Side-chain substitutions in a minibinder directed at a bacterial aldolase

A loop phenylalanine, with several binder side chains gathered around its ring, was the most distinctive residue of the site examined on bacterial 2-dehydro-3-deoxyphosphooctonate aldolase. The site also included a second phenylalanine, a pair of methionines, a glycine-rich loop and a number of charged and polar residues. Nothing described here was measured; every structure and every outcome was a computed prediction.

Target sequence: MSSKSNPESSFAPFGALENPITIGHALIGDGSLSLIAGPCAIESESLCMSVAESLVRICEELGIFYIFKASFDKANRTSLSSFRGNGLEDGLATLQRIKNDFNIPVLTDVHETEHVPLVASVVDVLQIPAFLCRQTDLLVACGKYGNSVNIKKGQFLHAGDMKYAIEKVVDSGTKNVMSSERGAMFGYRDLIVDMRNLVIMRNIGYPVVFDATHSVQQMGGAGGSSGGLTQFIPAQARAAVAVGVDALFVETHPNPTEALSDGSNMLPLAKMREFLQMTLAIHQTHQQENLQ

Starting binder sequence: GDDDDDEAAAMAAARRMQRKIARLAANGDDDDDESLADAEELGAQFANMMKSFDLDEDSMPMLMVMQAAHESLNDKQLDAFLDETMKVLR

Structure prediction before any mutation:
């Protein structure tokens, strides 16, 4: 009688995956909440070091596993006018220094299949951009050479179809794969976070990342990037963590209005402690739901 | 202004690409080699659309075409379409 009619017995709390993955020396998918964060682009070594130092302190205090990220996205798209200080090798040297000085894993995007072996020799996590999330050659190369891979779901892709991208990576080598929800295209130039996607993607059996900053992006028309609805970053992150995710992805900058790229989508670095305290408190409610 | 006119033209081009993709998907049973060659040609056309309108990968016209391709094309057609798109983009 009581167990059959108890609604809590059919609502399992968010918990560990059967097979959590390893990034660096830590697990993702073990029921804990991790952070992937950094500036959008590698603007300078001093900026990246400053952001990493701040977030290492915050995450150590809060007990959060931290992965530093910064991307070559904007630099690669402007290759004709390439910025010498943000070249591929200079950027990788900056990431290597952060990894060494702070003893944390690092993540960056890869856009070109031929770059994968070099980038993989430095970074702990290869991130496949959303636009290329189903490109077979890139997925295969990342699986073959990468220690770990994060696949950003395209805004245009059904969440369940992420299994095919994951399978291409896993079948090519590494089992350390996670996927990111960064919002779905819906109607009038906005992205919508379908919270069901977090469940659908995690049911594939691999960790799920919620991208709290790209998901507030307003899609541009011809010729460019758009602004962002940054006022929604905390609310959507709270909702995603309440559903249950293995990591948050956050682009952050000490002064977003001065960022070289994507400043309209970023969370100010000064807000990161409060943001993480808030989301961690919600995450901890999963541990307190003793259905037994 | 000029941005609105460019956006309307890019949206129209995206809708044309969506229809071409749907036709390829409907006819894809005849010959695998011909189907893949047609998918490559559509990839080249998509890349040229992106260049003509200077489209960002996060723009609405881009996402509309990508959605149609991912909904309609089988894995081999999709790979041919995307690989050629990236080759033409460089």
């Amino acid at each position: 009688m009581s167990s059959k009619s108890n609604p809590e017995s059919s609502f399992a709390p968010f918990g560990a995956l059967e097979n959590p993955i390893t990034i660096g020396h830590a697990l993702i998918g073990d029921g804990s909440l991790s952070l992937i964060a950094g500036p959008c682009a590698i603007e300078s070594e001093s900026l990246c070091m400053s952001v990493a130092e701040s977030l290492v302190r915050i995450c150590e205090e809060l007990g959060i596993f931290y992965i530093f990220k910064a991307s070559f996205d904007k630099a690669n798209r402007t290759s004709l006018s390439s910025f010498r200080g943000n070249g591929l090798e200079d950027g990788l040297a900056t990431l290597q220094r952060i990894k060494n000085d702070f003893n944390i894993p690092v993540l960056t995007d890869v856009h070109e299949t031929e770059h994968v072996p070099l980038v993989a020799s430095v970074v702990d996590v290869l991130q496949i951009p959303a636009f290329l999330c189903r490109q077979t050659d890139l997925l295969v190369a990342c699986g073959k050479y990468g220690n770990s891979v994060n696949i950003k779901k395209g805004q245009f892709l059904h969440a369940g179809d992420m299994k095919y991208a994951i399978e291409k990576v896993v079948d090519s080598g590494t089992k350390n794969v996670m996927s990111s929800e960064r919002g779905a295209m819906f109607g009038y130039r906005d992205l919508i976070v379908d919270m069901r996607n977090l469940v659908i993607m995690r049911n594939i059996g691999y960790p799920v990342v919620f991208d709290a900053t790209h998901s507030v992006q307003q899609m541009g028309g011809a010729g460019g990037s758009s602004g962002g609805l940054t006022q929604f970053i905390p609310a959507q992150a709270r909702a995603a963590v309440a559903v249950g995710v293995d990591a948050l992805f956050v682009e952050t900058h000490p002064n977003p209005t001065e960022a070289l790229s994507d400043g309209s989508n970023m969370l100010p670095l000064a807000k990161m402690r409060e943001f993480l305290q808030m989301t961690l408190a919600i995450h901890q409610t999963h541990q307190q739901e003793n259905l037994q | 202004g000029d941005d609105d006119d460019d956006e309307a033209a890019a949206m129209a081009a995206a809708r044309r690409m969506q229809r071409k993709i749907a036709r390829l998907a409907a006819n894809g049973d005849d010959d695998d080699d011909e189907s893949l060659a047609d998918a490559e040609e559509l990839g080249a056309q998509f890349a040229n659309m992106m260049k003509s309108f200077d489209l960002d990968e996060d723009s609405m016209p881009m996402l509309m075409v990508m959605q149609a391709a991912h909904e309609s094309l089988n894995d081999k057609q999709l790979d041919a379409f995307l690989d050629e798109t990236m080759k033409v983009l460089r």

The starting design was a helical minibinder of 90 residues. Its second and third helices lay against target Phe131, and the third also reached target Phe156, Met185 and Met219. The loop between them made polar contacts with target Arg77, Gln155 and Gln217, while the fourth helix ran along target Leu132, Arg134, Gln135 and Thr136. Each candidate was built from, and compared with, the best design so far, termed the baseline.

(1) The first candidate combined D54G + M60P + M62F. Binder Asp54 had no lasting target contact, Met60 lay against target Met185 and Met219 and shared a backbone hydrogen bond with Gly220, and binder Met62 rested on target Phe131. Once these substitutions were made, the predicted interaction was preserved at about the baseline level, and they were not kept. Pro60 touched target Tyr188, Met219 and Gly220 but lacked the hydrogen bond, while Phe62 stayed on Phe131. Binder Met11 and Met64 also reached target Tyr188, so new packing may have offset the lost bond.

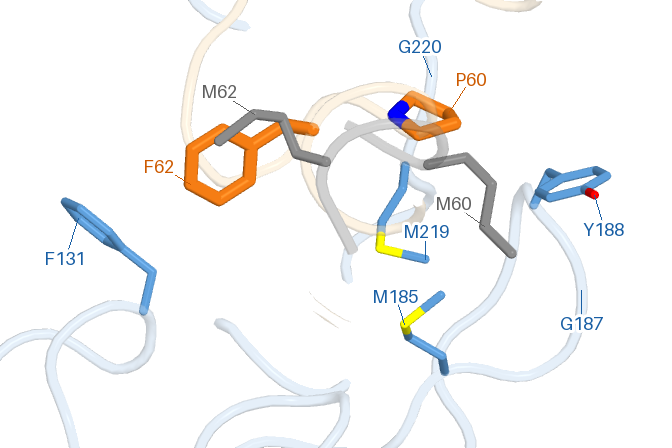
M60P + M62F near target Phe131, Tyr188, Met219 and Gly220, with old side chains in gray, new ones in orange and target residues in blue. Dashes in these pictures mark polar contacts in a single prediction; only those that persist from model to model count as bonds in the text.

(2) L78M altered a leucine of the binder's fourth helix that leaned on target Arg134. Relative to the baseline, it was predicted to favor complex formation, and it was carried forward. Met78 still lay against Arg134, while binder His70 gained hydrogen bonds to target Arg134 and Asp161, and binder Phe53 met target Ala222. The unbranched, more flexible methionine may have let the arginine and histidine settle into a better arrangement.

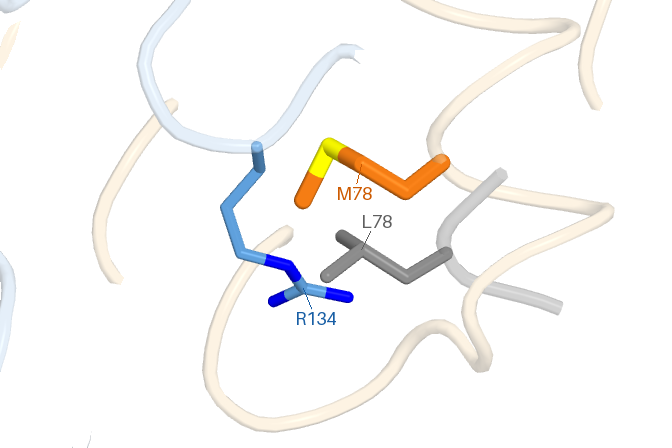
The L78M substitution beside target Arg134.

(3) F53M + M66Y + Q67Y changed the second and third helices. Binder Phe53 had touched target Ala222 and shared a backbone hydrogen bond with Gly223; Met66 had contacted target Phe131 and Phe156, and Gln67 target Phe156 and Met185. Predicted binding by this variant trailed that of the baseline, and it was set aside. Met53 kept only the backbone bond, Tyr66 kept both phenylalanines, and Tyr67 lost Met185. Binder Phe46 and Met62 left target Phe131, although binder His70 gained a backbone-mediated bond to target Arg134 and binder Arg90 reached target Thr78. The bulky tyrosines may have disturbed the packing around Phe131, but no single substitution could be held responsible.

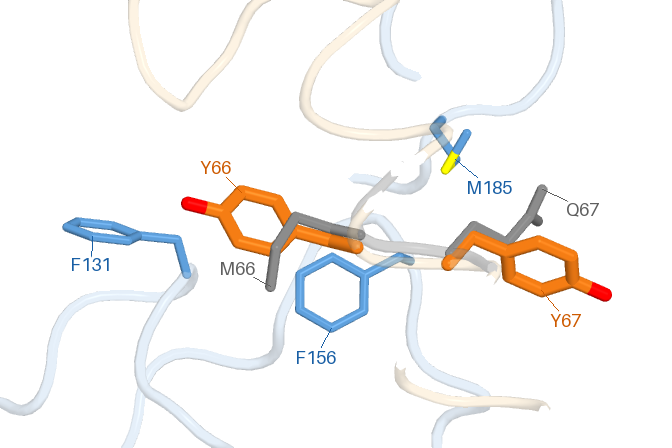
M66Y + Q67Y with target Phe131, Phe156 and Met185.

(4) The next candidate carried A22R + D58N + M62S. Binder Ala22 had no persistent partner on the target, and Met62 lay on target Phe131. Binder Asp58, in the loop, hydrogen-bonded to target Gln155 and Gln217 and formed a salt bridge with Arg182. With these substitutions, the modelled interaction was strengthened, and all three entered the baseline. Asn58 retained only the bond to Gln155, and neither Arg22 nor Ser62 engaged the target consistently. Binder Asp54 gained a backbone hydrogen bond with target Gly224 and binder Ser59 met target Gly220, as binder Phe53 and Leu55 left target Ala222. The binder loop may have found a better seat against the glycine-rich loop, although the individual contributions could not be separated.

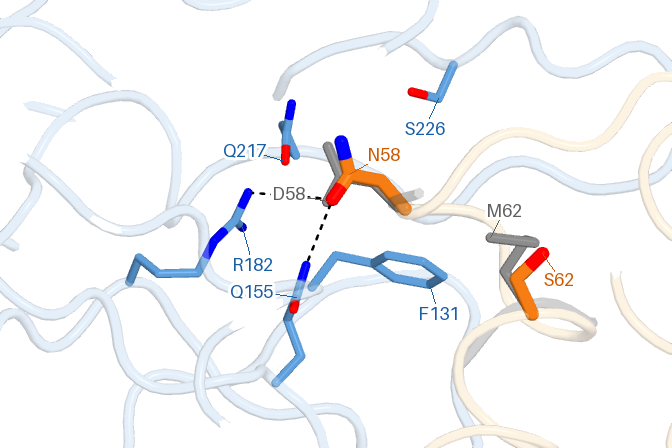
D58N + M62S with target Phe131, Gln155, Arg182 and Gln217.

(5) M86R placed a charge where a fourth-helix methionine had covered target Phe131 and Leu132. In the prediction, it seemed to leave complex formation essentially unaffected, and the baseline stood. Arg86 kept Leu132, formed a salt bridge with target Glu112 and hydrogen-bonded to Gln135. Among other shifts, binder Met50 lost target Phe131 and binder Gln67 lost target Phe156. The polar gains plausibly did no more than repay the lost hydrophobic packing.

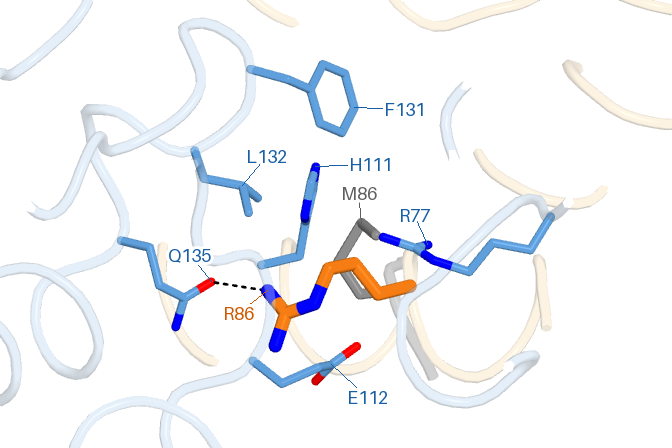
M86R among target Glu112, Phe131, Leu132 and Gln135.

(6) L82M replaced a leucine one turn earlier in the same helix, which had contacted target Arg134 and Gln135. Computed binding by this variant resembled that of the baseline, so leucine was retained. Met82 exchanged Arg134 for target Phe131 while keeping Gln135, and binder Gln67 lost target Phe156. A hydrophobic residue of similar size apparently redistributed the contacts without net benefit.

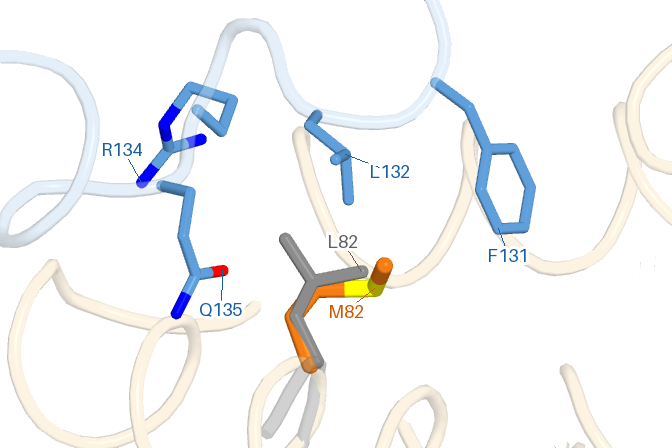
L82M with target Phe131, Leu132, Arg134 and Gln135.

(7) D54S removed the charge from a binder loop residue that touched target Gly223 and shared a backbone hydrogen bond with Gly224. Once it was made, the predicted interaction remained much as in the baseline, and the substitution was not adopted. Ser54 made the same contacts. Because the hydrogen bond involved only main-chain atoms, the carboxylate probably contributed little.

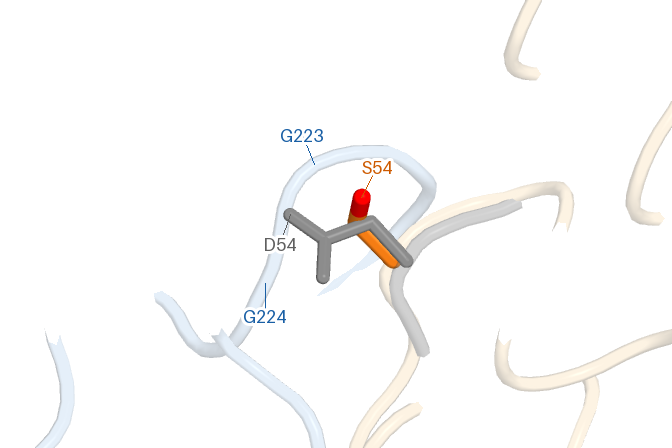
D54S beside target Gly223 and Gly224.

(8) L73R lay in the loop between the binder's third and fourth helices, where leucine had only grazed target Arg134. Relative to the baseline, it was computed to favor complex formation, and the candidate became the new baseline. Arg73 formed a salt bridge with target Asp161. Binder Leu82 shifted from target Arg134 to Leu132, and binder Ser59 drew back from target Gly220. The likely benefit was that an underused hydrophobic residue gave way to a long cationic one able to reach a carboxylate.

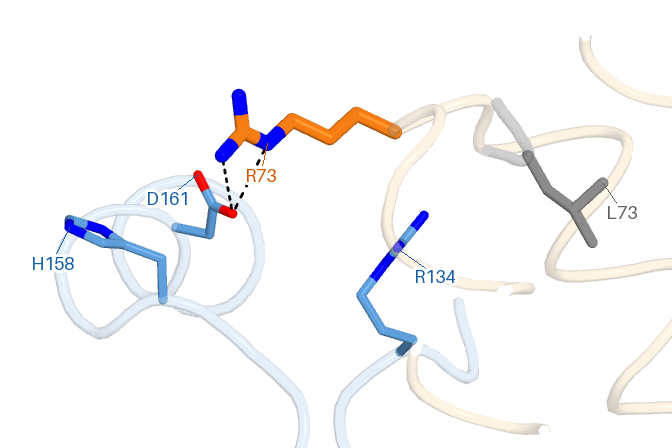
L73R near target Arg134, His158 and Asp161, with the old binder laid onto the new pose.

(9) S59H + M60W + R90Y introduced three aromatic side chains. Binder Ser59 had brushed target Gly220, Met60 had lain on target Met219 with a backbone bond to Gly220, and the binder's terminal Arg90 had formed a salt bridge with target Glu112. Predicted binding by this variant trailed far behind that of the baseline, and it was discarded. His59 contacted target Gly220, Gly221 and the backbone of Gly224, and Trp60 added target Met185 and Arg189, whereas Tyr90 made only glancing contacts. The lost salt bridge or crowding at the glycine-rich loop may have outweighed the added packing, but the combination left the cause open.

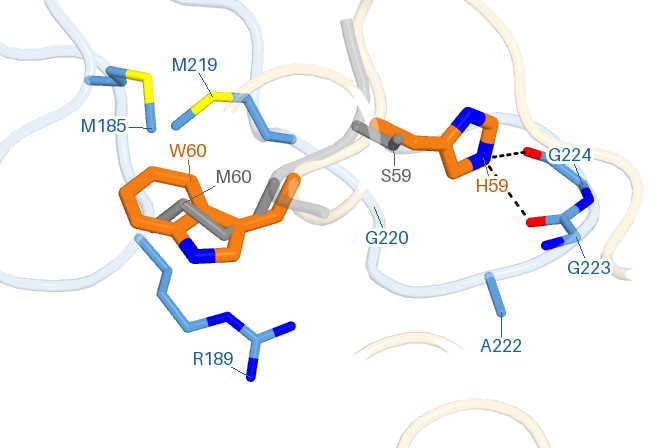
S59H + M60W with target Met185, Arg189, Met219, Gly220 and Gly224.

(10) E57A shortened a binder loop glutamate that rested against target Phe131. Once it was made, the modelled interaction was undermined, and glutamate was kept. Ala57 still touched Phe131, so the contacts alone did not explain the result. A methyl group may simply have covered the ring less well than the methylenes of a longer side chain.

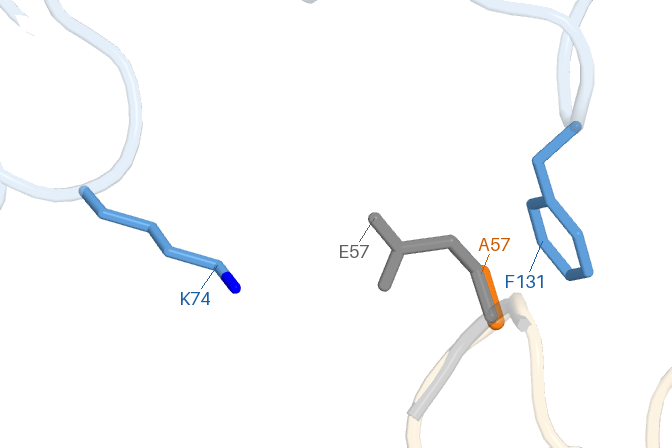
E57A with target Lys74 and Phe131.

(11) F53Y + L63R + R90P altered three separate parts of the binder. Phe53 had shared a backbone bond with target Gly223, Leu63 had nestled among target Gln155, Met185 and Met219, and Arg90 had paired with target Glu112. Relative to the baseline, the combination was predicted to disfavor complex formation strongly, and it was rejected. The binder could not be placed reliably, so no new contacts were assigned. Burying a charge between methionines was a plausible cause, although proline at position 90 also ruled out the salt bridge, and neither effect was isolated.

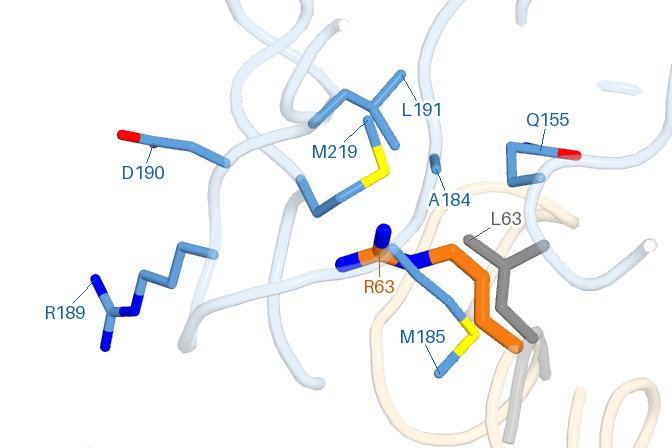
L63R with target Gln155, Met185, Arg189 and Met219.

(12) H70L replaced a third-helix histidine that lay against target Phe156 and Leu157 and hydrogen-bonded to target Arg134 and Asp161. Computed binding by this variant fell far short of that of the baseline, and histidine stayed. Leu70 still contacted Arg134, Phe156 and Leu157, but the hydrogen bonds disappeared and binder Asp79 no longer packed against target Thr136. Hydrophobic bulk thus appeared insufficient here, probably because the neighboring target charges needed a polar partner such as the imidazole ring.

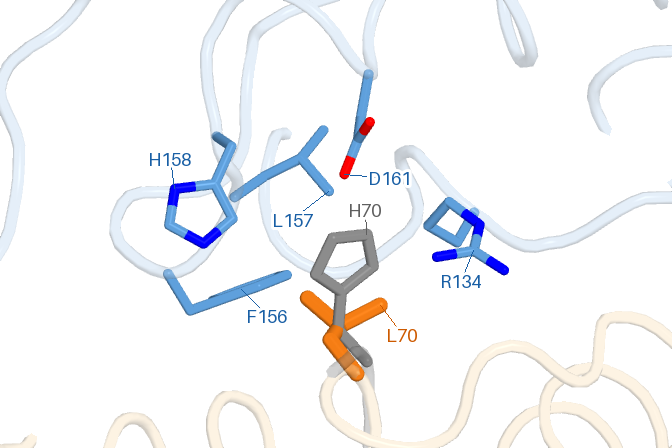
H70L among target Arg134, Phe156, Leu157 and Asp161.

(13) E57K reversed the charge of the binder glutamate lying on target Phe131. With this substitution, the predicted interaction was largely preserved, and the baseline was left unchanged. Lys57 remained on the ring, which binder Leu82 now also reached. Taken with E57A, this suggested that the position depended more on side-chain length than on the sign of the charge.

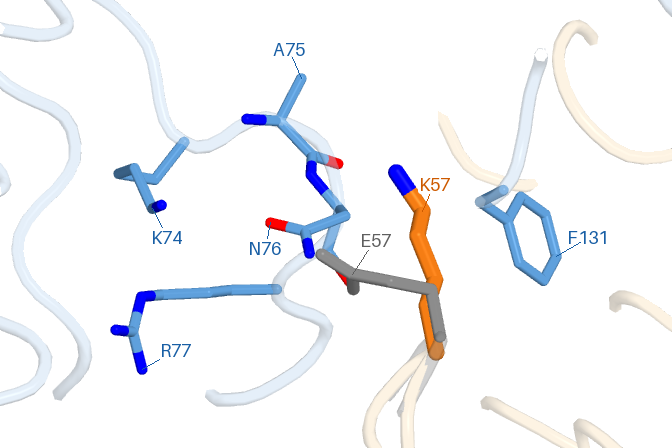
E57K near target Lys74, Arg77 and Phe131.

(14) In D54G + M60P + L82F, the replaced Asp54 had by now only a marginal contact with target Gly223. Binder Met60 held target Met219 and the backbone of Gly220, and binder Leu82 lay against target Leu132 and Gln135. Relative to the baseline, these substitutions were computed to disfavor complex formation severely, and none was kept. No dependable bound arrangement emerged. Since D54G + M60P had been tolerated in the first candidate, an oversized Phe82 was a reasonable suspect, but the background differed and the proline may have become more costly.

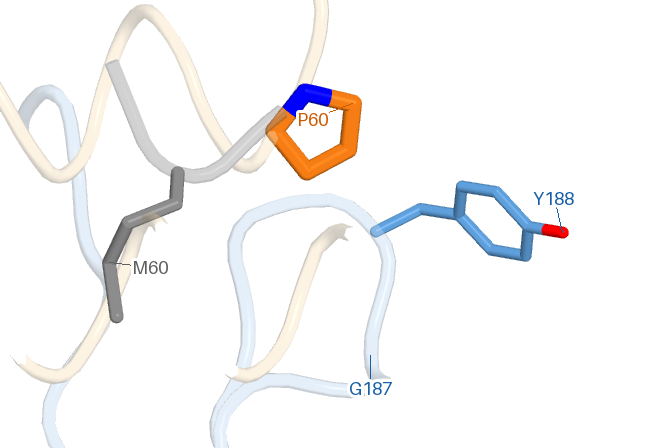
M60P near target Gly187 and Tyr188, with the old binder laid onto the new pose.

(15) D6K reversed a charge in the binder's first helix, where aspartate had scarcely reached target Ala222. Predicted binding by this variant resembled that of the baseline, and it was not carried forward. Lys6 settled against Ala222, a peripheral contact presumably too small to matter.

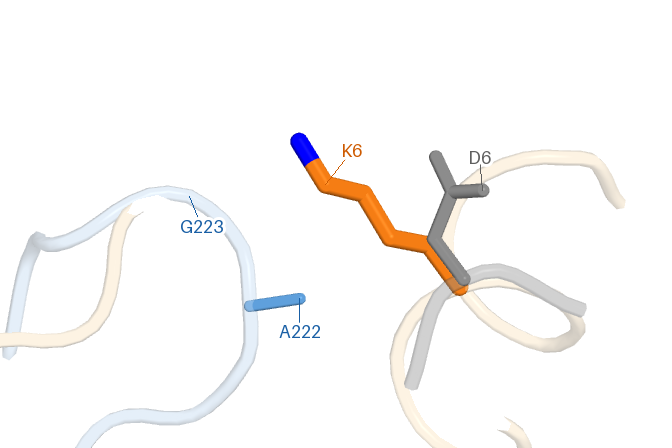
D6K beside target Ala222 and Gly223.

The best design overall was candidate 8, which carried A22R + D58N + M62S + L73R + L78M. It was predicted to bind far better than the starting design, and its interface was modelled with confidence.

Final binder sequence: GDDDDDEAAAMAAARRMQRKIRRLAANGDDDDDESLADAEELGAQFANMMKSFDLDENSMPSLMVMQAAHESRNDKQMDAFLDETMKVLR

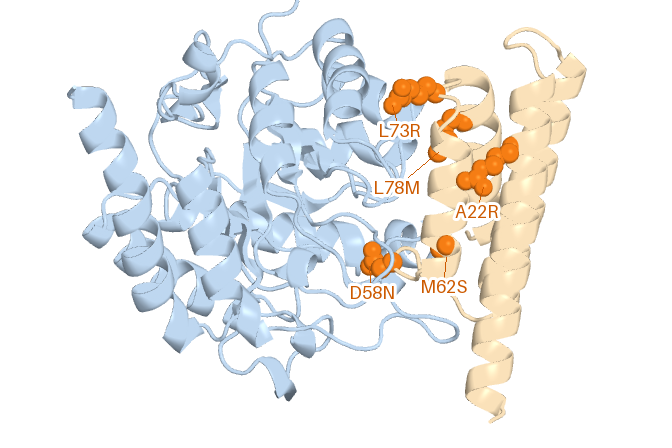
The whole final complex, with the target in pale blue, the binder in pale orange and the side chains that differ from the start as orange spheres.

The predictions most clearly favored a binder that complemented target Arg134 and Asp161. This meant a hydrogen-bonding histidine at binder position 70, an arginine at 73 and a flexible methionine at 78, each supported by a single substitution. Nearby, binder Asp75 paired with target Arg134 and Lys168, and binder Asp79 bonded to target Thr136, although neither was varied.

The favored design also covered target Phe131 with binder Phe46, Met50, Met66, Met86 and a long side chain of either charge at 57. Binder Met60 and Leu63 occupied the target's methionine patch, and leucine or methionine suited position 82. The glycine-rich loop was held largely through backbone hydrogen bonds, while binder Asn58 bonded to target Gln155 and Arg182, and binder Arg90 paired with target Glu112. Asn58 and Ser62 were favored only as a group with Arg22.

The predictions argued directly against leucine at binder position 70 and alanine at 57. Less certainly, because the evidence came from combinations, they discouraged a charge at 63, tyrosines at 66 and 67, large rings at 59, 60 and 82, and the replacement of Phe53 or Arg90.